The starting design is a nanobody modelled against a chagasin domain protein of the I42 proteinase inhibitor family, from Pseudomonadota. The effects described here, like the structures behind them, are plausible but untested predictions from a computed model. Numbering runs sequentially along each chain and follows no antibody scheme.

Target: MANERATMNFQPAIGEQIVVELPATPGAGVVWSVPPAPAGCTITQIDSKPDNTGIGGTTLQRFTVSCGKPGQIQLRFELKRPWEDTVRAVQPVTIDVK

Starting binder: QVQLVESGGGLAKPGGSLRLSCVATGTLSGDHTMGWYRQAPGKDRELVAEITRSGSTIYADSVKGRFTISRDDAKNAVYLQMSDLKSEDTAVYYCNILIRLSGIPGRGGAFYWGQGTRVTVSS

Backbone model:
Amino acid sequence: MANERATMNFQPAIGEQIVVELPATPGAGVVWSVPPAPAGCTITQIDSKPDNTGIGGTTLQRFTVSCGKPGQIQLRFELKRPWEDTVRAVQPVTIDVK
Amino acid sequence: QVQLVESGGGLAKPGGSLRLSCVATGTLSGDHTMGWYRQAPGKDRELVAEITRSGSTIYADSVKGRFTISRDDAKNAVYLQMSDLKSEDTAVYYCNILIRLSGIPGRGGAFYWGQGTRVTVSS
Repeated sequence: MANERATMNFQPAIGEQIVVELPATPGAGVVWSVPPAPAGCTITQIDSKPDNTGIGGTTLQRFTVSCGKPGQIQLRFELKRPWEDTVRAVQPVTIDVK
Repeated sequence: QVQLVESGGGLAKPGGSLRLSCVATGTLSGDHTMGWYRQAPGKDRELVAEITRSGSTIYADSVKGRFTISRDDAKNAVYLQMSDLKSEDTAVYYCNILIRLSGIPGRGGAFYWGQGTRVTVSS
């Protein structure tokens, strides 16, 4: 079964950008996938950076989210090798846009 | 909300220098990381350098040894000293701040961008 991480909770204002940073090992092919953006939201993967606070070989994948209307949105990021069906971890994210 | 204002861009010759400045205004609470990104025409925005509150830095490989990031917490400012400029450094440079939000497991925060300052290095 995939390892489910504790939910990240954000309460941005309309149009405010949040960032989700997730550790991955792309050298081993293990990367986070972006969930489909719900209507009214934009999800963009931006440049990754080294994980200076993690174990060596770890890269922080970074995703920005902004939404144009109020409401609660639930996202699930999945960690896997893209050519495999097995999901290794899940990061739930709840965004309560005010 | 945080506003970021960049300055110091302009035209430089190859081998020249420029110093970019960025001042943050608004509510800055808690731990935050400041940085510089750039976007050349037809390319994605890329990380150039960042500096944490504790002073730890990350540089893109393409600028190591040529660019230096620094911060002044009393002024809520971040600087990018650019030396030995090359034509490939031509881009719009954006100031960025990541404000860590308390109570969020892992790494998440609020992300703010400046309007950008143009740097052109003409051969």

The binder's CDR3 loop lies along a target strand, with the backbones of Arg107, Gly109 and Phe111 hydrogen-bonding to those of target Glu21, Val19 and Gln17, respectively. Binder Leu101, Ile104 and Pro105 cover the target's stretch from Ala6 to Phe10. Elsewhere, the framework bonds to target Gln17, Asp47 and Arg62, while CDR2 meets target Lys49 and Pro50. Each trial is compared with the baseline, the best design so far.

The first trial, T33A/S102R, changes Thr33 in CDR1 and Ser102 in CDR3, neither in steady contact with the target. With these swaps in place, the binder is predicted to outbind the start, and it becomes the baseline. The new residues make no steady contact either. Binder Arg107 gains a salt bridge to target Glu21 and loses its bond to target Thr53, so any benefit is probably indirect.

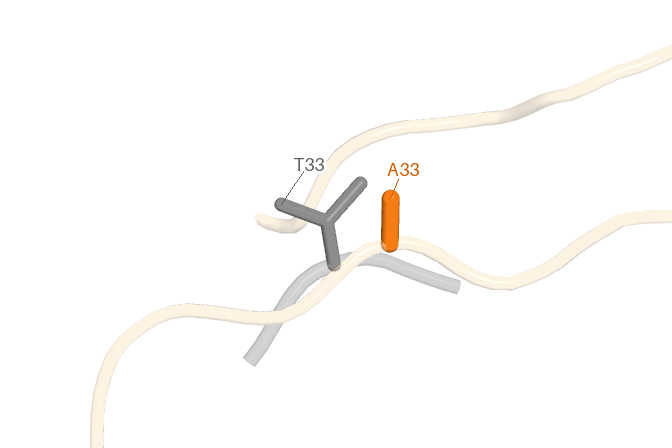
T33A has no target residue near enough to draw; in close-ups, old side chains are gray, new ones orange and target residues blue. These views use one predicted model apiece and draw its polar contacts as dashes; the text goes by what most predictions agree on, which may be fewer bonds.

Next, I58D/P105G replaces Ile58, which rests on target Lys49 and Pro50, and Pro105, which covers target Ala6, Thr7 and Met8. Relative to the baseline, this pair probably binds about the same and is not kept. Asp58 loses contact and Gly105 only grazes the target, but binder Ile104 gains a backbone hydrogen bond to target Asn9, perhaps compensating.

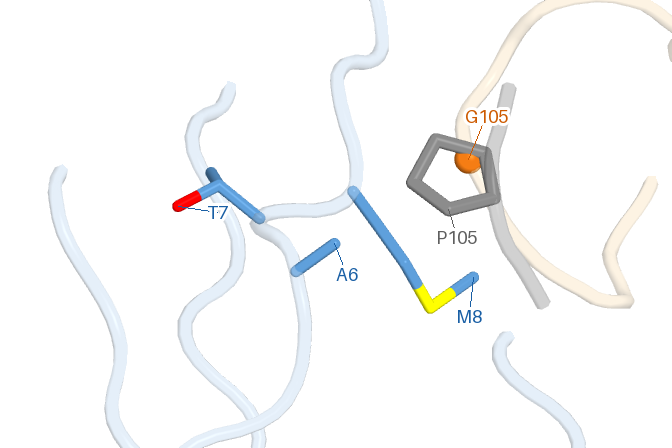
P105G beside target Ala6, Thr7 and Met8.

P105D/G109R changes that proline again, along with Gly109, the backbone partner of target Val19. Under these swaps, predicted binding is far worse. The model finds no reliable placement, so there are no contacts to read. A long arginine might disturb the strand pairing, though the aspartate could also be responsible.

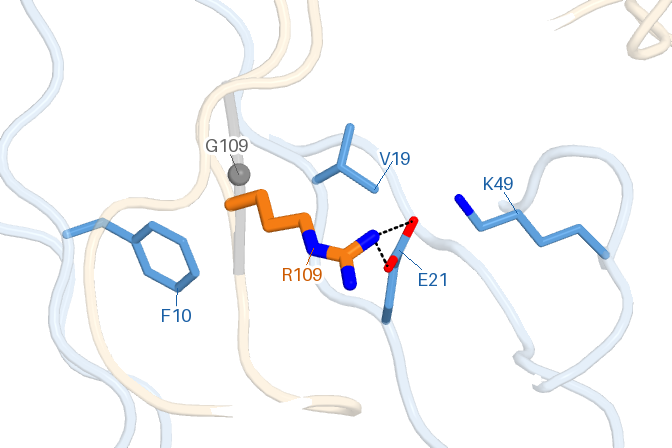
G109R with target Phe10, Val19, Glu21 and Lys49.

I104T/F111Y alters Ile104, which leans on target Phe10, and Phe111, which lies against target Gln17, Val19, Ile46 and Thr64. The computed call is a large loss, with no dependable bound arrangement. Both swaps add a hydroxyl at largely nonpolar contacts, where burying it may be costly.

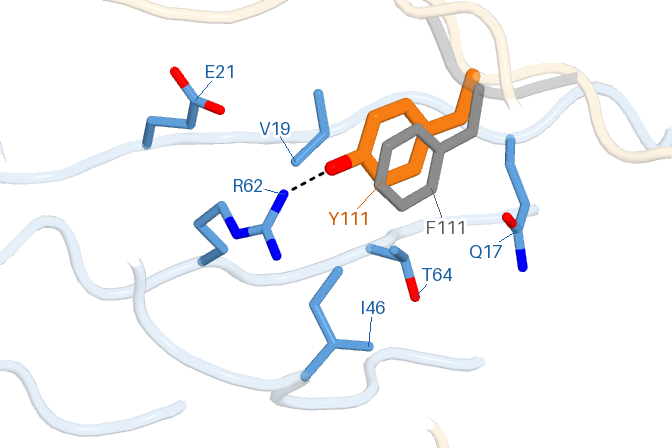
F111Y among target Gln17, Val19, Ile46 and Thr64.

I104L/R107Y revisits the contact with target Phe10 and replaces Arg107, which meets target Glu21 and Leu60. The model classes this mutant as strongly affinity-reducing and cannot place it with confidence. Tyrosine cannot form the salt bridge to Glu21, and leucine branches differently from isoleucine; either could matter.

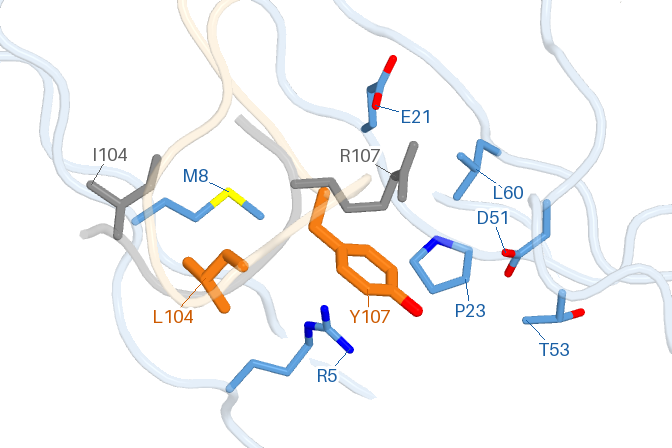
R107Y and I104L with target Met8, Glu21 and Leu60.

E50A/R100E changes Glu50 in CDR2, salt-bridged to target Lys49, and Arg100 in CDR3, which pairs with target Glu21 but also sits near Lys49. Predicted affinity falls steeply, and the docking becomes uncertain. The swaps remove both residues' favorable charge pairings and would put an acid near Glu21, a plausible source of repulsion.

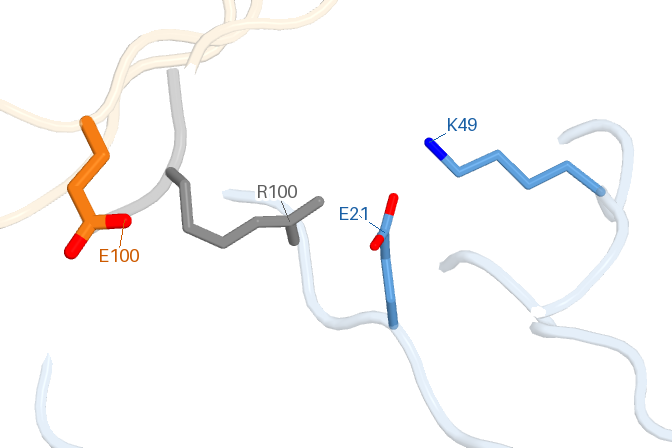
R100E, overlaid on the earlier pose, with target Glu21 and Lys49.

I104F/G108K enlarges both Ile104, beside target Phe10, and Gly108, which just brushes target Met8, Phe10 and Val19. With these in place, the modelled binder appears to underperform the baseline badly. No convincing complex emerges, perhaps because the added bulk keeps the loop off the target strand.

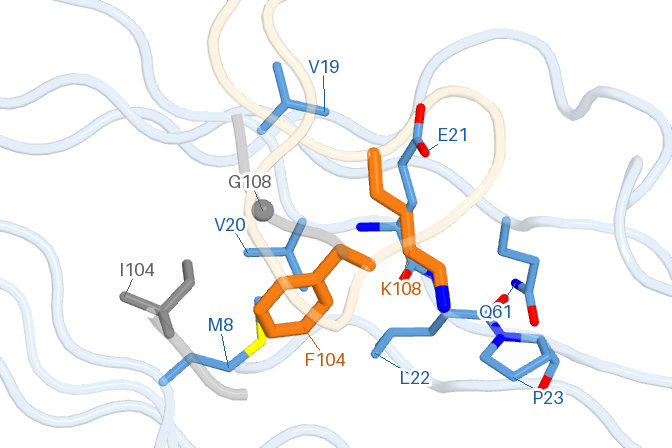
I104F and G108K, overlaid on the earlier pose, near target Met8, Val19 and Glu21.

I58L/G108S makes smaller changes, at Ile58 against target Lys49 and Pro50 and at the same lightly touching glycine. Relative to the baseline, it is predicted to bind far worse, with no trustworthy fit. Since position 58 accepted aspartate earlier, suspicion falls on position 108, where even serine may be too large.

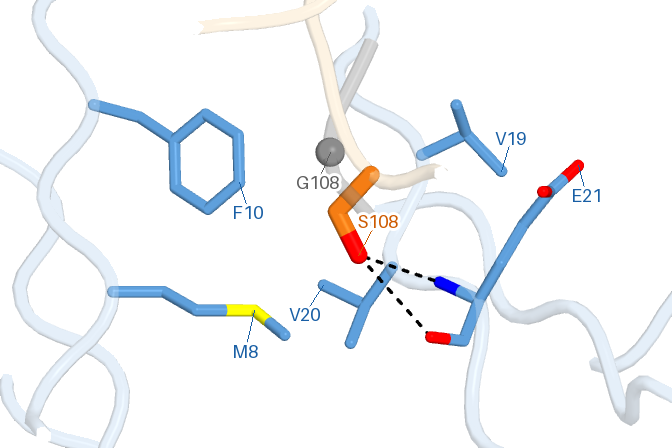
G108S with target Met8, Phe10 and Val19.

G106K/G108P replaces Gly108 again, together with Gly106, which skims target Met8. Under this pair, computed binding is much worse and the binder's position is unresolved. Glycine allows backbone angles that other residues resist, proline especially, so the loop may no longer reach its bound shape.

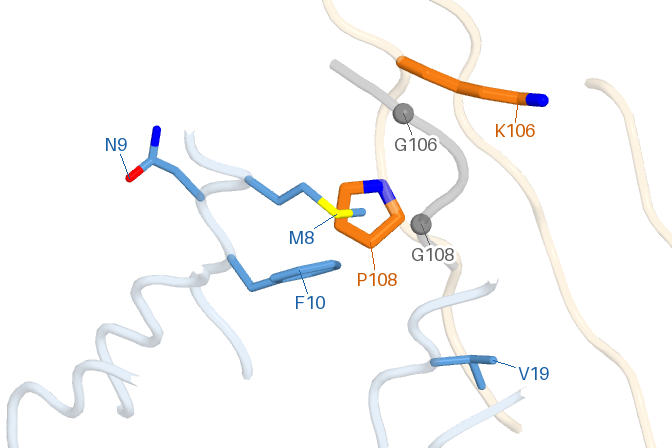
G108P and G106K, overlaid on the earlier pose, near target Met8, Asn9, Phe10 and Val19.

A110L/F111L changes Ala110, in faint contact with target Gln17 and Ile18, and Phe111, spread over target Gln17, Val19, Ile46 and Thr64. The predicted call is a gain, and this becomes the baseline. Leu110 settles against target Glu16 and Ile18, while Leu111 keeps the backbone bond but packs only on target Val19. The new nonpolar contact at 110 may help, or the smaller residue at 111 may seat more easily.

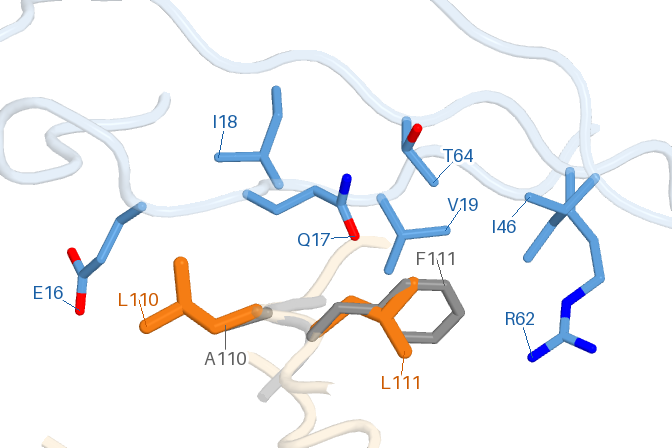
F111L and A110L along target Glu16, Gln17, Ile18 and Val19.

G106S/L111F alters the glycine grazing target Met8 and returns the leucine on target Val19 to phenylalanine. The mutant is predicted to be affinity-reducing. Ser106 hydrogen-bonds to target Arg5 and Phe111 recovers its broad packing, but binder Ile104 leaves target Phe10 and binder Glu50 loses a salt bridge to target Arg62. The local gains seem to come at the expense of fit elsewhere.

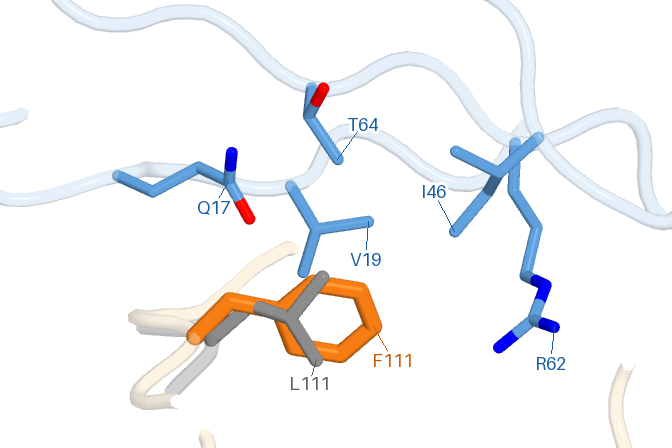
L111F among target Gln17, Val19, Ile46 and Thr64.

R107H/Y112N replaces Arg107, paired with target Glu21, and Tyr112, which lies against and hydrogen-bonds to target Glu16. Modelled affinity falls sharply, leaving no credible pose. Histidine is shorter than arginine and mostly neutral, so, like tyrosine, it probably cannot sustain the salt bridge. Asn112 may add to the loss.

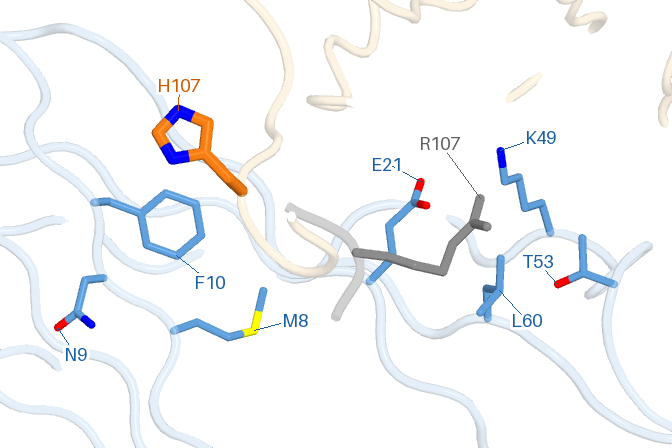
R107H, overlaid on the earlier pose, near target Glu21, Lys49 and Leu60.

I58A/I104G trims Ile58, now resting on target Pro50, and Ile104, on target Phe10. With these swaps, the binder is expected to underperform the baseline. Neither new residue holds a contact, and binder Arg107 trades its salt bridge with target Glu21 for bonds to target Asp51 and Thr53. Given the earlier tolerance at 58, lost packing at 104 is the likelier cause.

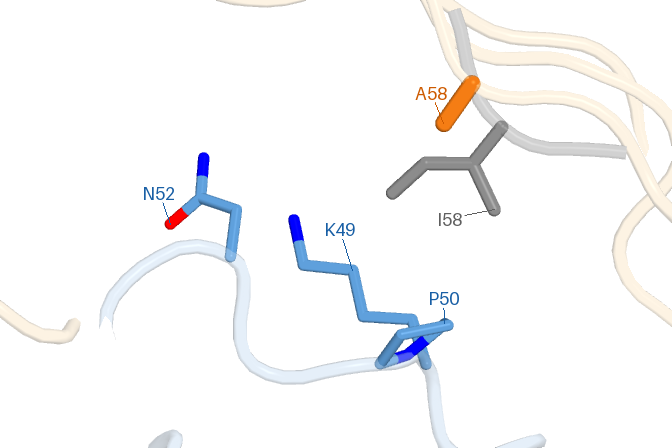
I58A near target Lys49, Pro50 and Asn52.

L101V/Y112K changes Leu101, against target Phe10, and Tyr112, bonded to target Glu16. Relative to the baseline, it probably binds about equally well and is not carried forward. Val101 still reaches Phe10 and Lys112 forms a salt bridge with Glu16, so each appears to do its predecessor's job.

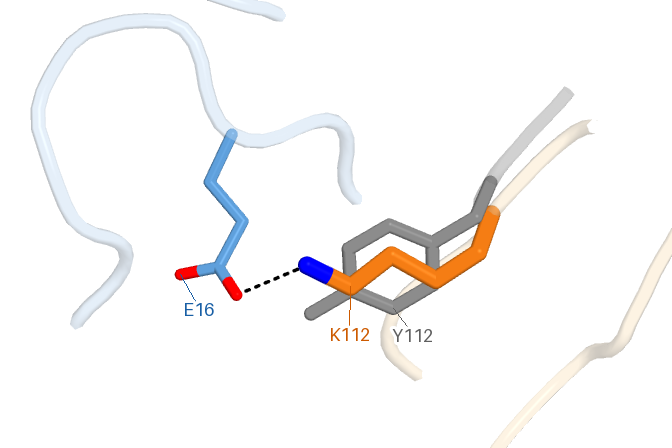
Y112K beside target Glu16.

L98M/L111A replaces CDR3 leucines that both rest on target Val19. Under these swaps, predicted binding is essentially unaffected, and the baseline stays. Met98 touches Val19 and extends to target Ile46, while Ala111 retains the backbone bond to target Gln17. A large side chain at 111 seems dispensable, at least with methionine at 98.

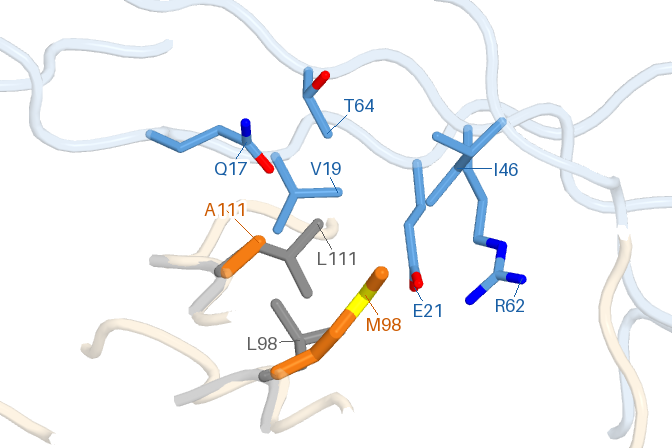
L111A and L98M near target Gln17, Val19 and Ile46.

G109N/L110G changes Gly109, paired with target Val19, and Leu110, lying on target Glu16 and Ile18. The computed call is a heavy loss, and the model cannot settle on a complex. Glycine at 110 gives up packing and favors strand structure poorly, while asparagine at 109 may further unsettle the pairing.

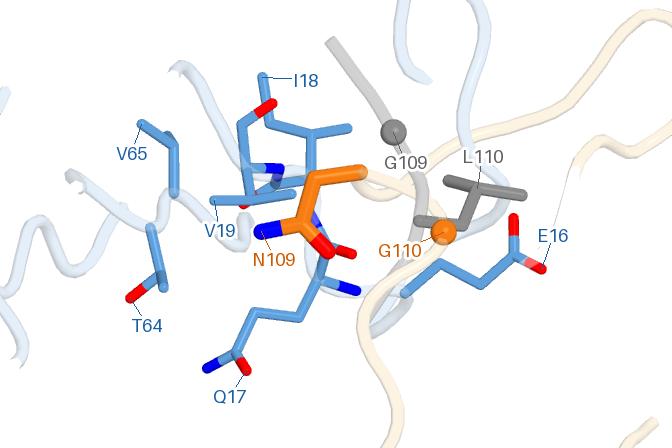
G109N and L110G, overlaid on the earlier pose, along target Glu16, Gln17, Ile18 and Val19.

R100Y/P105G replaces Arg100, close to both target Glu21 and Lys49, and Pro105, on target Ala6 and Met8. The prediction classes it as affinity-enhancing, making it the new baseline. Tyr100 packs against Glu21 and hydrogen-bonds to both it and Lys49, plausibly suiting these opposite charges better than arginine, which repels the lysine. As in the earlier P105G trial, binder Ile104 gains a backbone bond to target Asn9, suggesting that glycine frees the loop to make it.

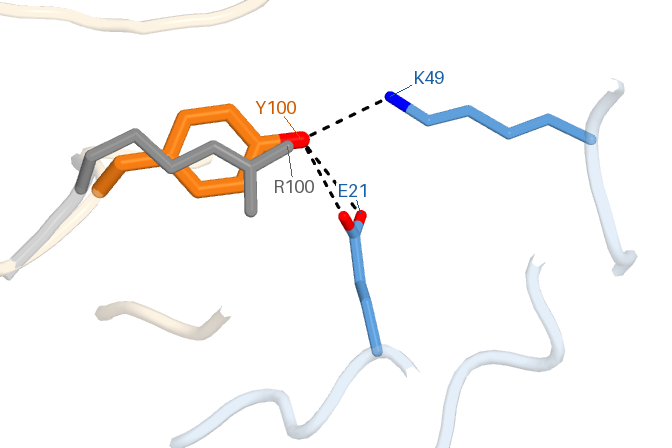
R100Y with target Glu21 and Lys49.

G106T/G109Y adds side chains to the glycines that brush target Met8 and pair with target Val19. Predicted affinity falls. Thr106 packs on Met8, and Tyr109 keeps the backbone bond while reaching Val19 and target Glu21, so a large residue can fit here. However, binder Tyr100 loses Glu21 and binder Ile104 loses its bond to target Asn9, suggesting that the new contacts displace more useful ones.

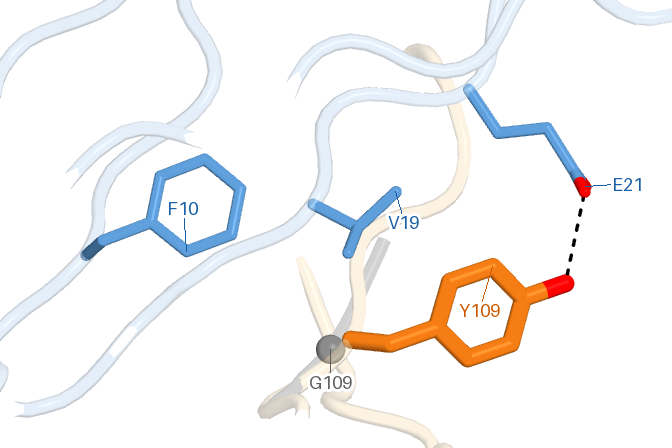
G109Y with target Phe10, Val19 and Glu21.

S56N/I104K changes Ser56 in CDR2, which has no steady contact, and Ile104, which lies against target Asn9 and Phe10. With these in place, the binder is predicted to underperform the baseline. Asn56 remains uninvolved, while Lys104 loses the packing and the backbone bond to Asn9, only skimming target Ala6, Thr7 and Met8. A charged side chain probably suits the Phe10 surface poorly.

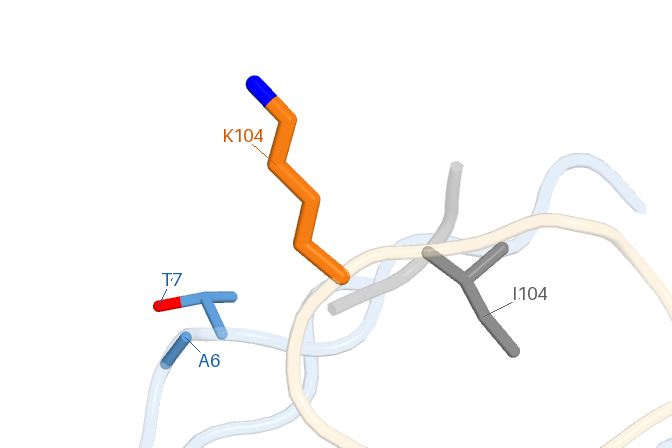
I104K near target Ala6 and Thr7, with the old binder overlaid on the new pose.

The best design overall carries T33A/R100Y/S102R/P105G/A110L/F111L. It is predicted to bind far better than the start, with a confidently modelled interface.

Final binder: QVQLVESGGGLAKPGGSLRLSCVATGTLSGDHAMGWYRQAPGKDRELVAEITRSGSTIYADSVKGRFTISRDDAKNAVYLQMSDLKSEDTAVYYCNILIYLRGIGGRGGLLYWGQGTRVTVSS

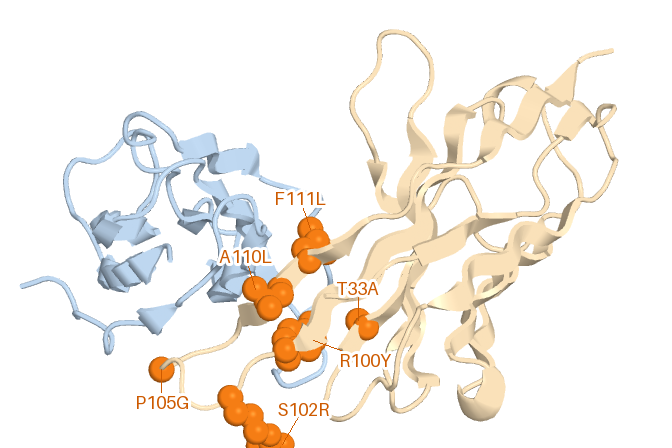
The whole final complex, with the target pale blue, the binder pale orange and side chains that differ from the start as orange spheres.

The predictions favor a binder whose CDR3 backbone pairs with target Gln17, Val19 and Glu21 through positions 111, 109 and 107, and with target Asn9 through position 104. They favor arginine at 107 for target Glu21, tyrosine at 100 between target Glu21 and Lys49, and isoleucine at 104 on target Phe10. Aliphatic side chains suit binder positions 98, 101 and 111, and 112 can meet target Glu16 with a hydrogen bond donor or a positive charge. Leucine at 110 and glycine at 105 belong to improving pairs, though neither holds a firm contact in the final model. Outside CDR3, binder Glu50 pairs with target Lys49 and Arg62, supported by framework bonds from Tyr37, Leu47 and Trp113.

The predictions disfavor replacing binder Gly106, Gly108, Gly109, Ile104 or Arg107, and caution against an acid at 100 or an aromatic ring at 111. Because every swap came with a partner, these preferences are inferences, best supported where several different replacements fare alike. Above all, the model favors keeping the loop seated along the target strand over adding side chains simply because they touch more of it.